# Designing a nanobody against a C-deglycosylation enzyme subunit

The target is the beta subunit of a C-deglycosylation enzyme from Alphaproteobacteria, or possibly one domain of it. The site consists mostly of loops, with aromatic and other nonpolar side chains.

Target sequence: MMDNKMICTEQFENVVEEGKAVGFSFLGRLPYYRGLGLSMVEDIQVSVDGEQIAREDVRFSVRGKTYTLDEMETVYDDRWNFGEKATIIALKEGGLTPGKHKIEFAVRMRVSYLPFVPTTKDTKELDLAA

Starting nanobody: EVQLVESGGGLVQPGGSLRLSCAASGRTDAIVLNGWFRQAPGKGRELVASIWVVNGITYYPDSVEGRFTISRDNAKRMVYLQMNSLRAEDTAVYYCAAVVDLGYRPPTMYWGQGTQVTVSS

Backbone model:
């Protein structure tokens, strides 16, 4: 019984813009067997405490570049590298209160050689520091 | 260049359990994903469980989540599907599947021949 490897426990934080919390972020790993081209990420689903974050409110960030999910669909020359931690950002007015929150994180991949859309999921309770 | 052979199917009453086994041979070191699919008469083949080799992360559709469990024994080159709380609608031919990635060509999906599971009083 090992903790799932998609959601990292470090760097679970509110995202603050102009002094106001506008959402939260956590680090995620892609549990694929190798790196994945960004255009192959079909969807990222985030829920916090049972509330699903809208697709348009999710952002993906690696190596200093931040994308909406729609923008990622056309990024053919960059990758989510194997083992690389990405910052997953969820816009949510006011962010989260300090304390424990249940995060659900799923990634759907468009992979042409499979007869189904592979989805990987993780659920973890994270502790937001005050 | 991977062969998969399922076993463990049979007749079972509603509410019962079965464990399916899948023996893999050939280039099993190149398997990156194992899965179980099922096909009921007149229907398409549907995924019921998958497991990524590198990290053991599993996926189940809602129709079987909480009732079915996929597992691997790498040393024995075996994949299992534990099926609990079986229902009549679980009646199908069950197929073991593997995705093989050799690196120099596109990943390829291999299938077993299938094993029948019948859930009936």

All structures and binding effects here are computed predictions rather than measurements. Numbering runs sequentially along each chain, not by an antibody scheme. Each candidate makes substitutions in the incumbent, the best binder design so far.

## Candidate 1

Problem: Does substituting D to V at position 101 gain or lose predicted affinity?

Solution: It loses predicted affinity. The binder's D101, in CDR3, hydrogen-bonds to and rests against target Y33, and forms a salt bridge with target R34. Valine can supply neither polar interaction, which probably explains the loss, though the variant cannot be placed reliably.

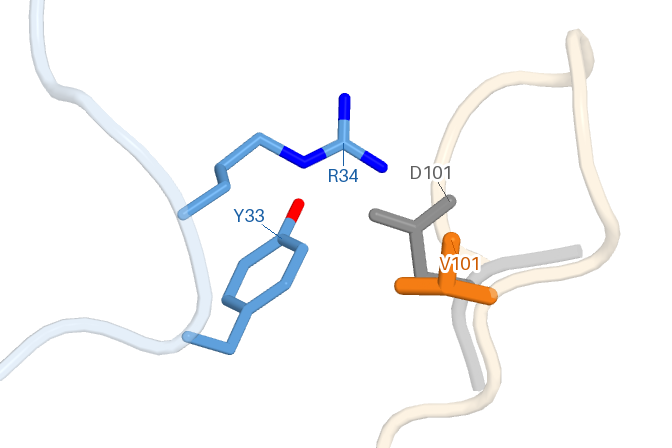
D to V at position 101, with the old side chain gray, the new one orange, and target Y33 and R34 blue. Each close-up shows one of several predicted models, with close polar atoms joined by dashes; the description keeps to bonds found in a majority of the models.

## Candidate 2

Problem: Claim: V to D at position 54, N to D at 55 and P to G at 107 improve predicted binding. Agree or disagree?

Solution: Disagree; predicted binding is worse. In the incumbent's CDR2, V54 touches target F82 and N55 hydrogen-bonds to the backbone of target P31, while P107 in CDR3 meets target Y113. Added charge and flexibility may suit these surfaces poorly, but the new pose is uncertain and no substitution is isolated.

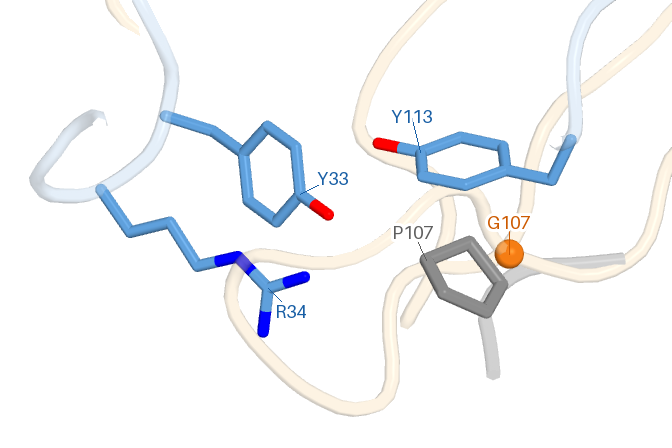
P to G at position 107, overlaid on the incumbent's pose, with target Y33, R34 and Y113.

## Candidate 3

Problem: Is the variant with V to L at position 32 a stronger predicted binder?

Solution: No, it is predicted to be weaker. The binder's V32, in CDR1, lies against target Y33. The longer leucine may crowd this spot, although there is no dependable pose to confirm it.

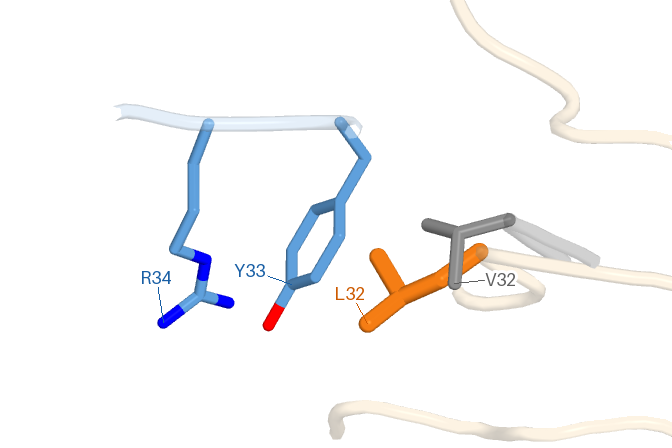
V to L at position 32, with target Y33 and R34.

## Candidate 4

Problem: In what direction, if any, would V to M at position 32 and V to I at 54 move predicted binding?

Solution: Downward. These binder valines contact target Y33 and F82, respectively. Both replacements are larger and still nonpolar, so shape may be the difficulty, but the variant's placement is unresolved.

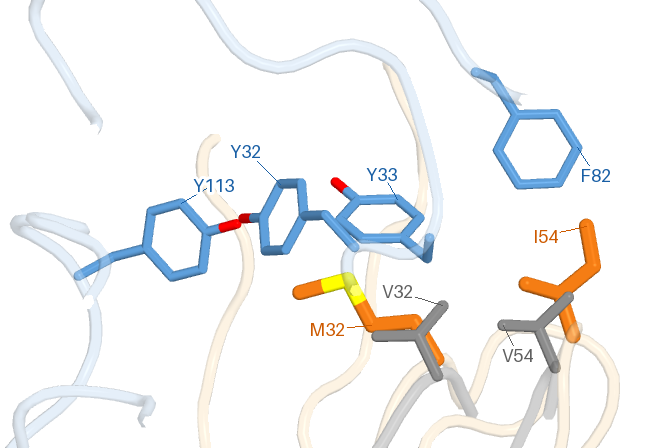
V to I at position 54 and V to M at 32, with target Y32, Y33, F82 and Y113.

## Candidate 5

Problem: Say whether D to R at position 101 gains or loses modelled affinity.

Solution: It loses modelled affinity. Arginine replaces the negative partner of target R34 with a positive group. No reliable pose emerges, but the losses with both valine and arginine suggest that aspartate's polar contacts matter.

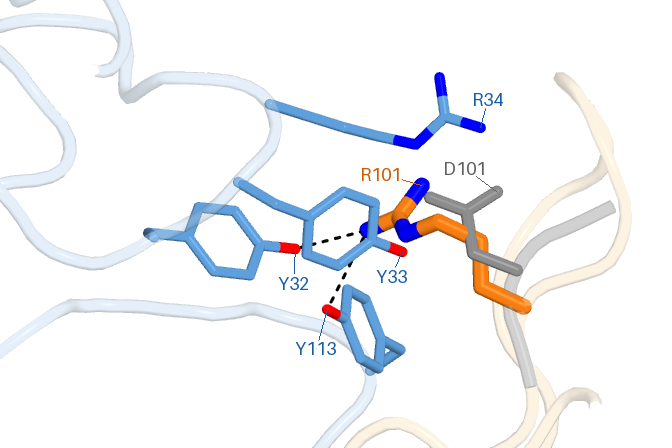
D to R at position 101, with target Y32, Y33, R34 and Y113.

## Candidate 6

Problem: Claim: V to F at position 54 and T to P at 58 make a better predicted binder. Agree or disagree?

Solution: Agree; predicted binding is far better, and this becomes the incumbent. Where the binder's V54 meets target F82, F54 lies against target P31, Y32 and Y33, a patch of rings that plausibly suits a flat, nonpolar side chain. Binder position 58 has no persistent contact before or after, though proline might stiffen CDR2. Binder I57 loses touch with target N4, and binder V99 with target L114. This comparison alone cannot divide the credit.

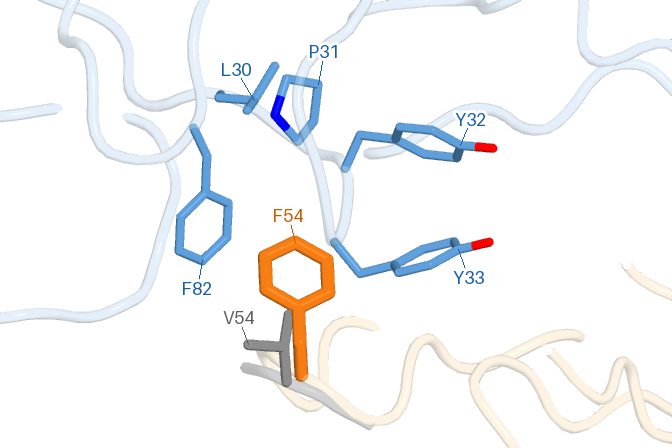
V to F at position 54, with target P31, Y32, Y33 and F82.

## Candidate 7

Problem: Do L to I at position 33 and F to Y at 54 give a stronger predicted binder?

Solution: No, it is predicted to be far weaker. The incumbent's L33, in CDR1, touches target L114 and F116, and its F54 covers target P31 through Y33. Isoleucine's earlier branching or tyrosine's hydroxyl could disturb these fits; without a trustworthy pose, the cause remains open.

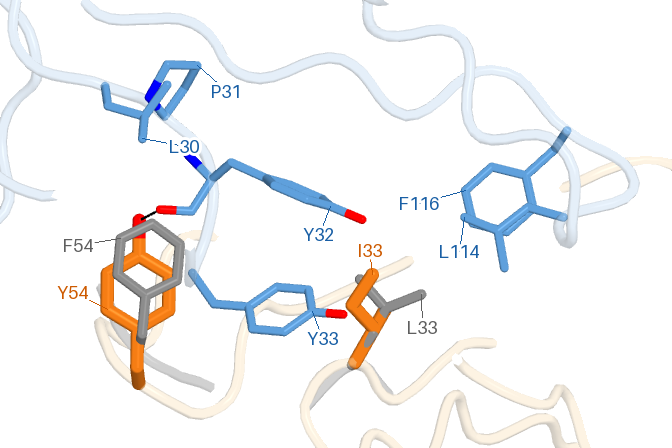
F to Y at position 54 and L to I at 33, with target P31, Y32, Y33, L114 and F116.

## Candidate 8

Problem: Which way, if any, would N to S at position 55, V to W at 99 and Y to D at 104 move predicted binding?

Solution: Upward, and all three are carried forward. In CDR3, V99 touches only target Y113, whereas W99 also reaches L114 and F116. Its broad ring may cover this nonpolar loop better, although its effect is not isolated. Binder S55 meets target M2, where N55 only grazes K5 and T120, and position 104 has no lasting contact either way.

Elsewhere, binder Y59 gains target F116 and P118, while binder L33, W52 and M109 lose target F116, P118 and P115, respectively.

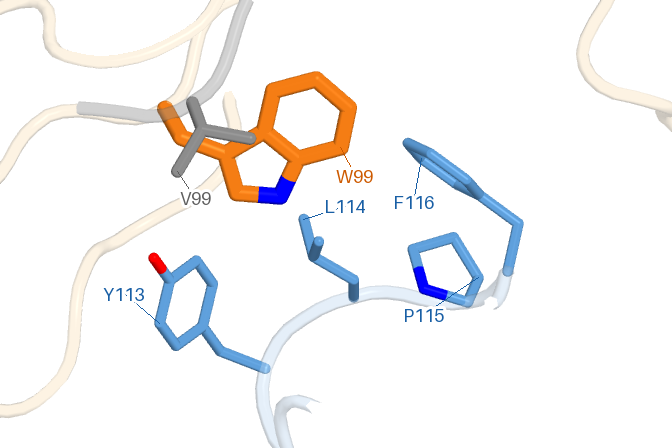
V to W at position 99, with target Y113, L114, P115 and F116.

## Candidate 9

Problem: Does F to V at position 54 gain or lose computed affinity?

Solution: It loses computed affinity. The incumbent's F54 spans target P31, Y32, Y33 and F82, while valine holds no consistent contact. Binder I57 now reaches target P31, without making up the difference. This lone reversal shows that phenylalanine contributes, probably by filling space that valine cannot.

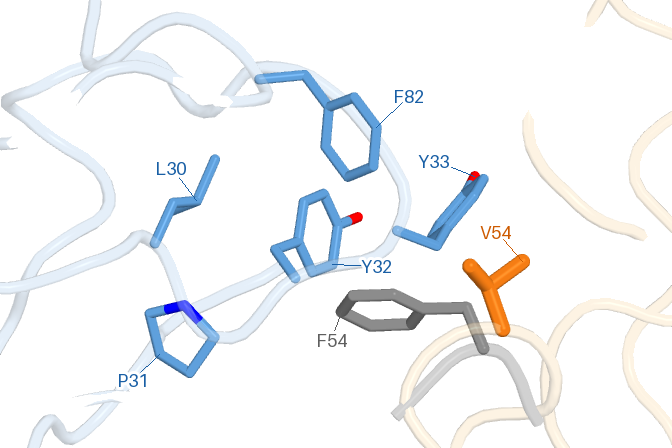
F to V at position 54, with target P31, Y32, Y33 and F82.

## Candidate 10

Problem: Claim: F to M at position 54 and P to I at 107 improve predicted binding. Agree or disagree?

Solution: Disagree; predicted binding is far worse. Binder M54 keeps target Y33 and F82 but gives up P31 and Y32. Binder I107 still meets target Y113, whose backbone gains a hydrogen bond from binder W99. Losing phenylalanine's coverage, proline's rigidity or both may outweigh that bond.

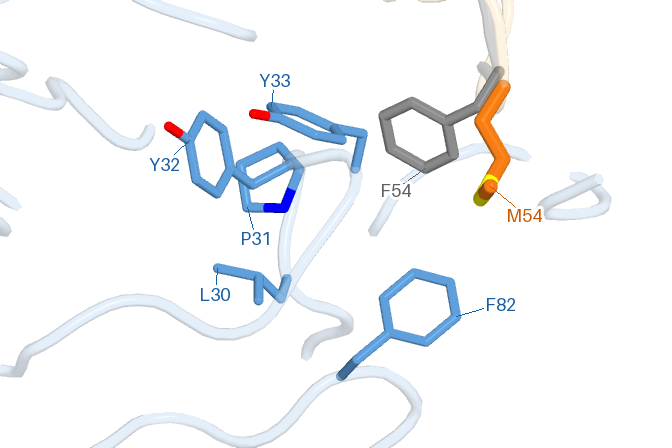
F to M at position 54, with target P31, Y32, Y33 and F82.

## Candidate 11

Problem: Is the variant with L to F at position 33 and Y to D at 59 expected to bind more strongly?

Solution: No, it is expected to be much weaker. The incumbent's L33 touches target L114, and its Y59, in CDR2, lies along target F116, P118 and T119. Phenylalanine may crowd the former spot, and aspartate brings charge to the largely nonpolar latter one. The new pose is too uncertain to test either idea.

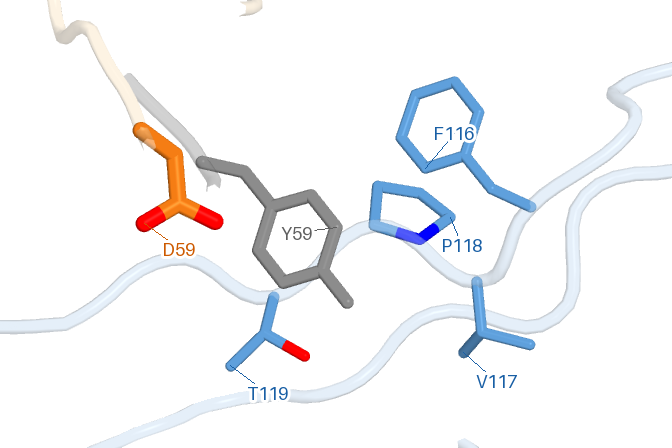
Y to D at position 59, with target F116, V117, P118 and T119.

## Candidate 12

Problem: In what direction, if any, would F to Y at position 54, P to I at 58 and P to L at 107 move predicted binding?

Solution: Sharply downward. The incumbent's P58 brushes target T119 and its P107 rests on target Y113; replacing them may loosen both loops. Tyrosine at 54 again accompanies a large loss, so its hydroxyl may fit poorly, but it is never tried alone and this variant has no settled placement.

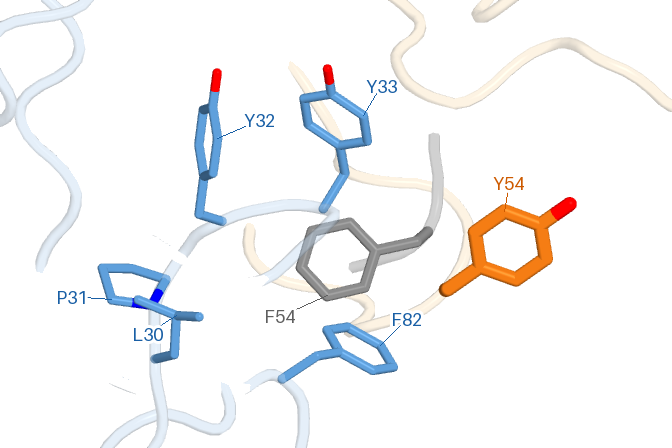
F to Y at position 54, with target P31, Y32, Y33 and F82.

## Candidate 13

Problem: Say whether S to R at position 55, Y to T at 59 and D to G at 101 gain or lose predicted affinity.

Solution: They lose a great deal of predicted affinity. Binder R55 trades target M2 for a hydrogen bond to the backbone of N4, but presses against the similarly charged target R29. Binder T59 touches target T119 and T120, abandoning F116 and P118, and G101 forfeits target Y33 and R34. Each change could hurt. New contacts from binder I57, W99 and P106 to target P31, P115 and Y113, respectively, do not compensate.

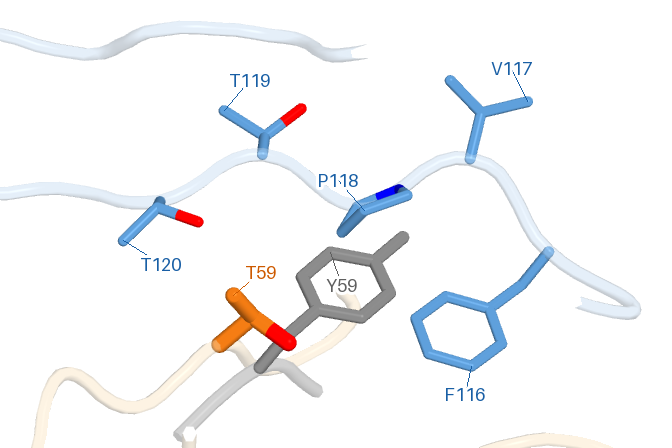
Y to T at position 59, with target F116, P118, T119 and T120.

## Candidate 14

Problem: Claim: V to F at position 32 and D to V at 101 make a better predicted binder. Agree or disagree?

Solution: Disagree; it is predicted to bind far worse. Both original residues contact target Y33, and the aspartate also pairs with target R34. The pose is unreliable, but the result fits earlier losses from enlarging position 32 or removing the aspartate.

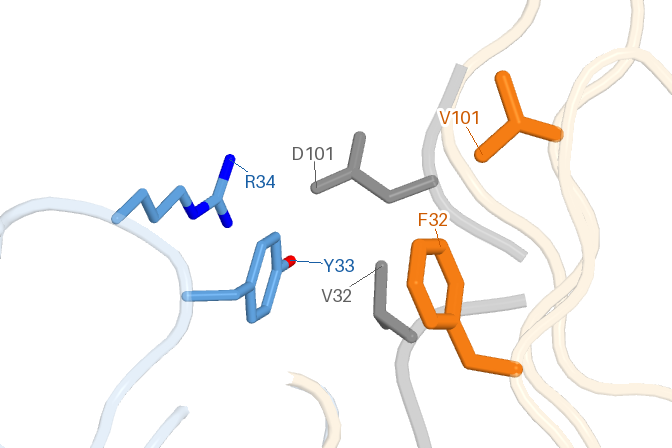
D to V at position 101 and V to F at 32, overlaid on the incumbent's pose, with target Y33 and R34.

## Candidate 15

Problem: Does I to L at position 57 give a stronger predicted binder?

Solution: Yes, it is predicted to be stronger and becomes the incumbent. In CDR2, I57 touches target M2, M6 and T120, whereas L57 keeps only M6. The contacts do not explain the gain; leucine's shape may simply fit with less strain.

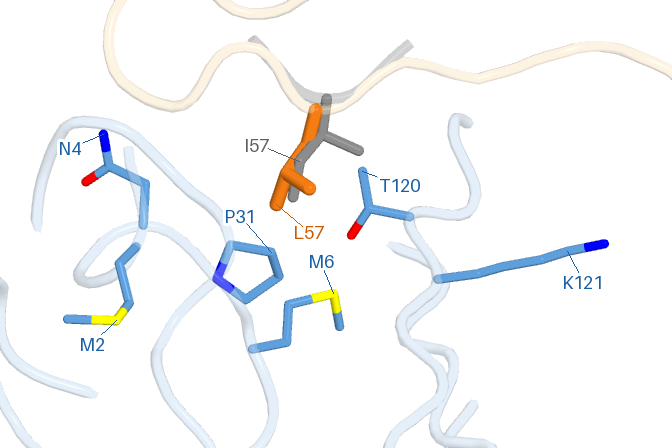
I to L at position 57, with target M2, N4, M6 and T120.

## Candidate 16

Problem: Which way, if any, would G to L at position 56 and L to V at 57 move modelled binding?

Solution: Steeply downward. The shorter binder V57 meets target N4 instead of M6. Binder L56 only skims N4, where glycine has no regular contact. Lost nonpolar packing or the loss of glycine's backbone freedom could be responsible.

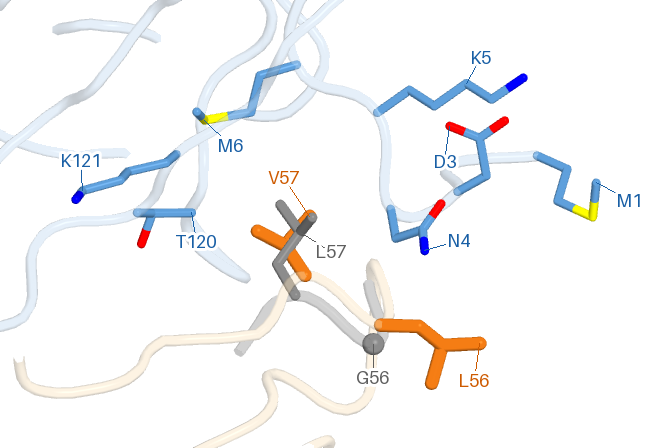
L to V at position 57 and G to L at 56, with target N4, K5, M6 and T120.

## The resulting design

Candidate 15 is the best overall, with predicted binding far better than the start. It carries F54, S55, L57, P58, W99 and D104.

Final sequence: EVQLVESGGGLVQPGGSLRLSCAASGRTDAIVLNGWFRQAPGKGRELVASIWVFSGLPYYPDSVEGRFTISRDNAKRMVYLQMNSLRAEDTAVYYCAAWVDLGDRPPTMYWGQGTQVTVSS

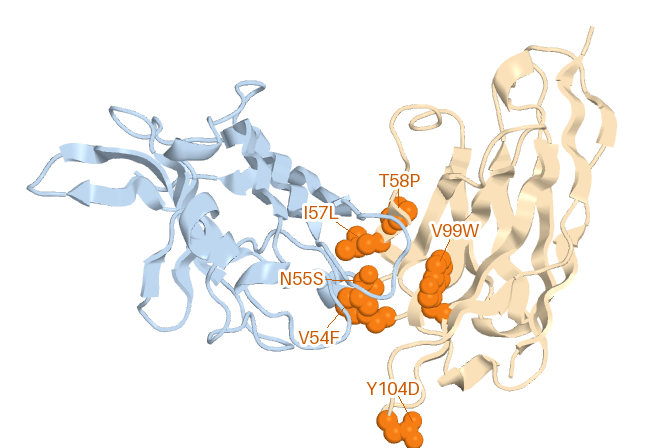
The whole final complex, with the target pale blue, the binder pale orange, and side chains that differ from the start as orange spheres.

## What this target wants

Around target Y33 and R34, the predictions favor aspartate at binder position 101 for its hydrogen bond and salt bridge, a compact valine at 32, and phenylalanine at 54. In the confidently modelled final complex, F54 retains only Y33 of its earlier target partners. Against target M6, leucine is favored at 57.

Along target Y113 to T119, the favored design offers broad aromatic side chains, W99 and Y59, supported by L33 and P107, though these positions change only in combinations. Binder F37, L47, S50 and W52 add packing, and binder E65 pairs with target K121; none of these is varied.

The predictions argue against removing the negative charge at 101, enlarging 32 or shrinking 54. More tentatively, they disfavor tyrosine at 54, small polar residues at 59, positive charge near target R29, and replacing the binder's G56 or P107.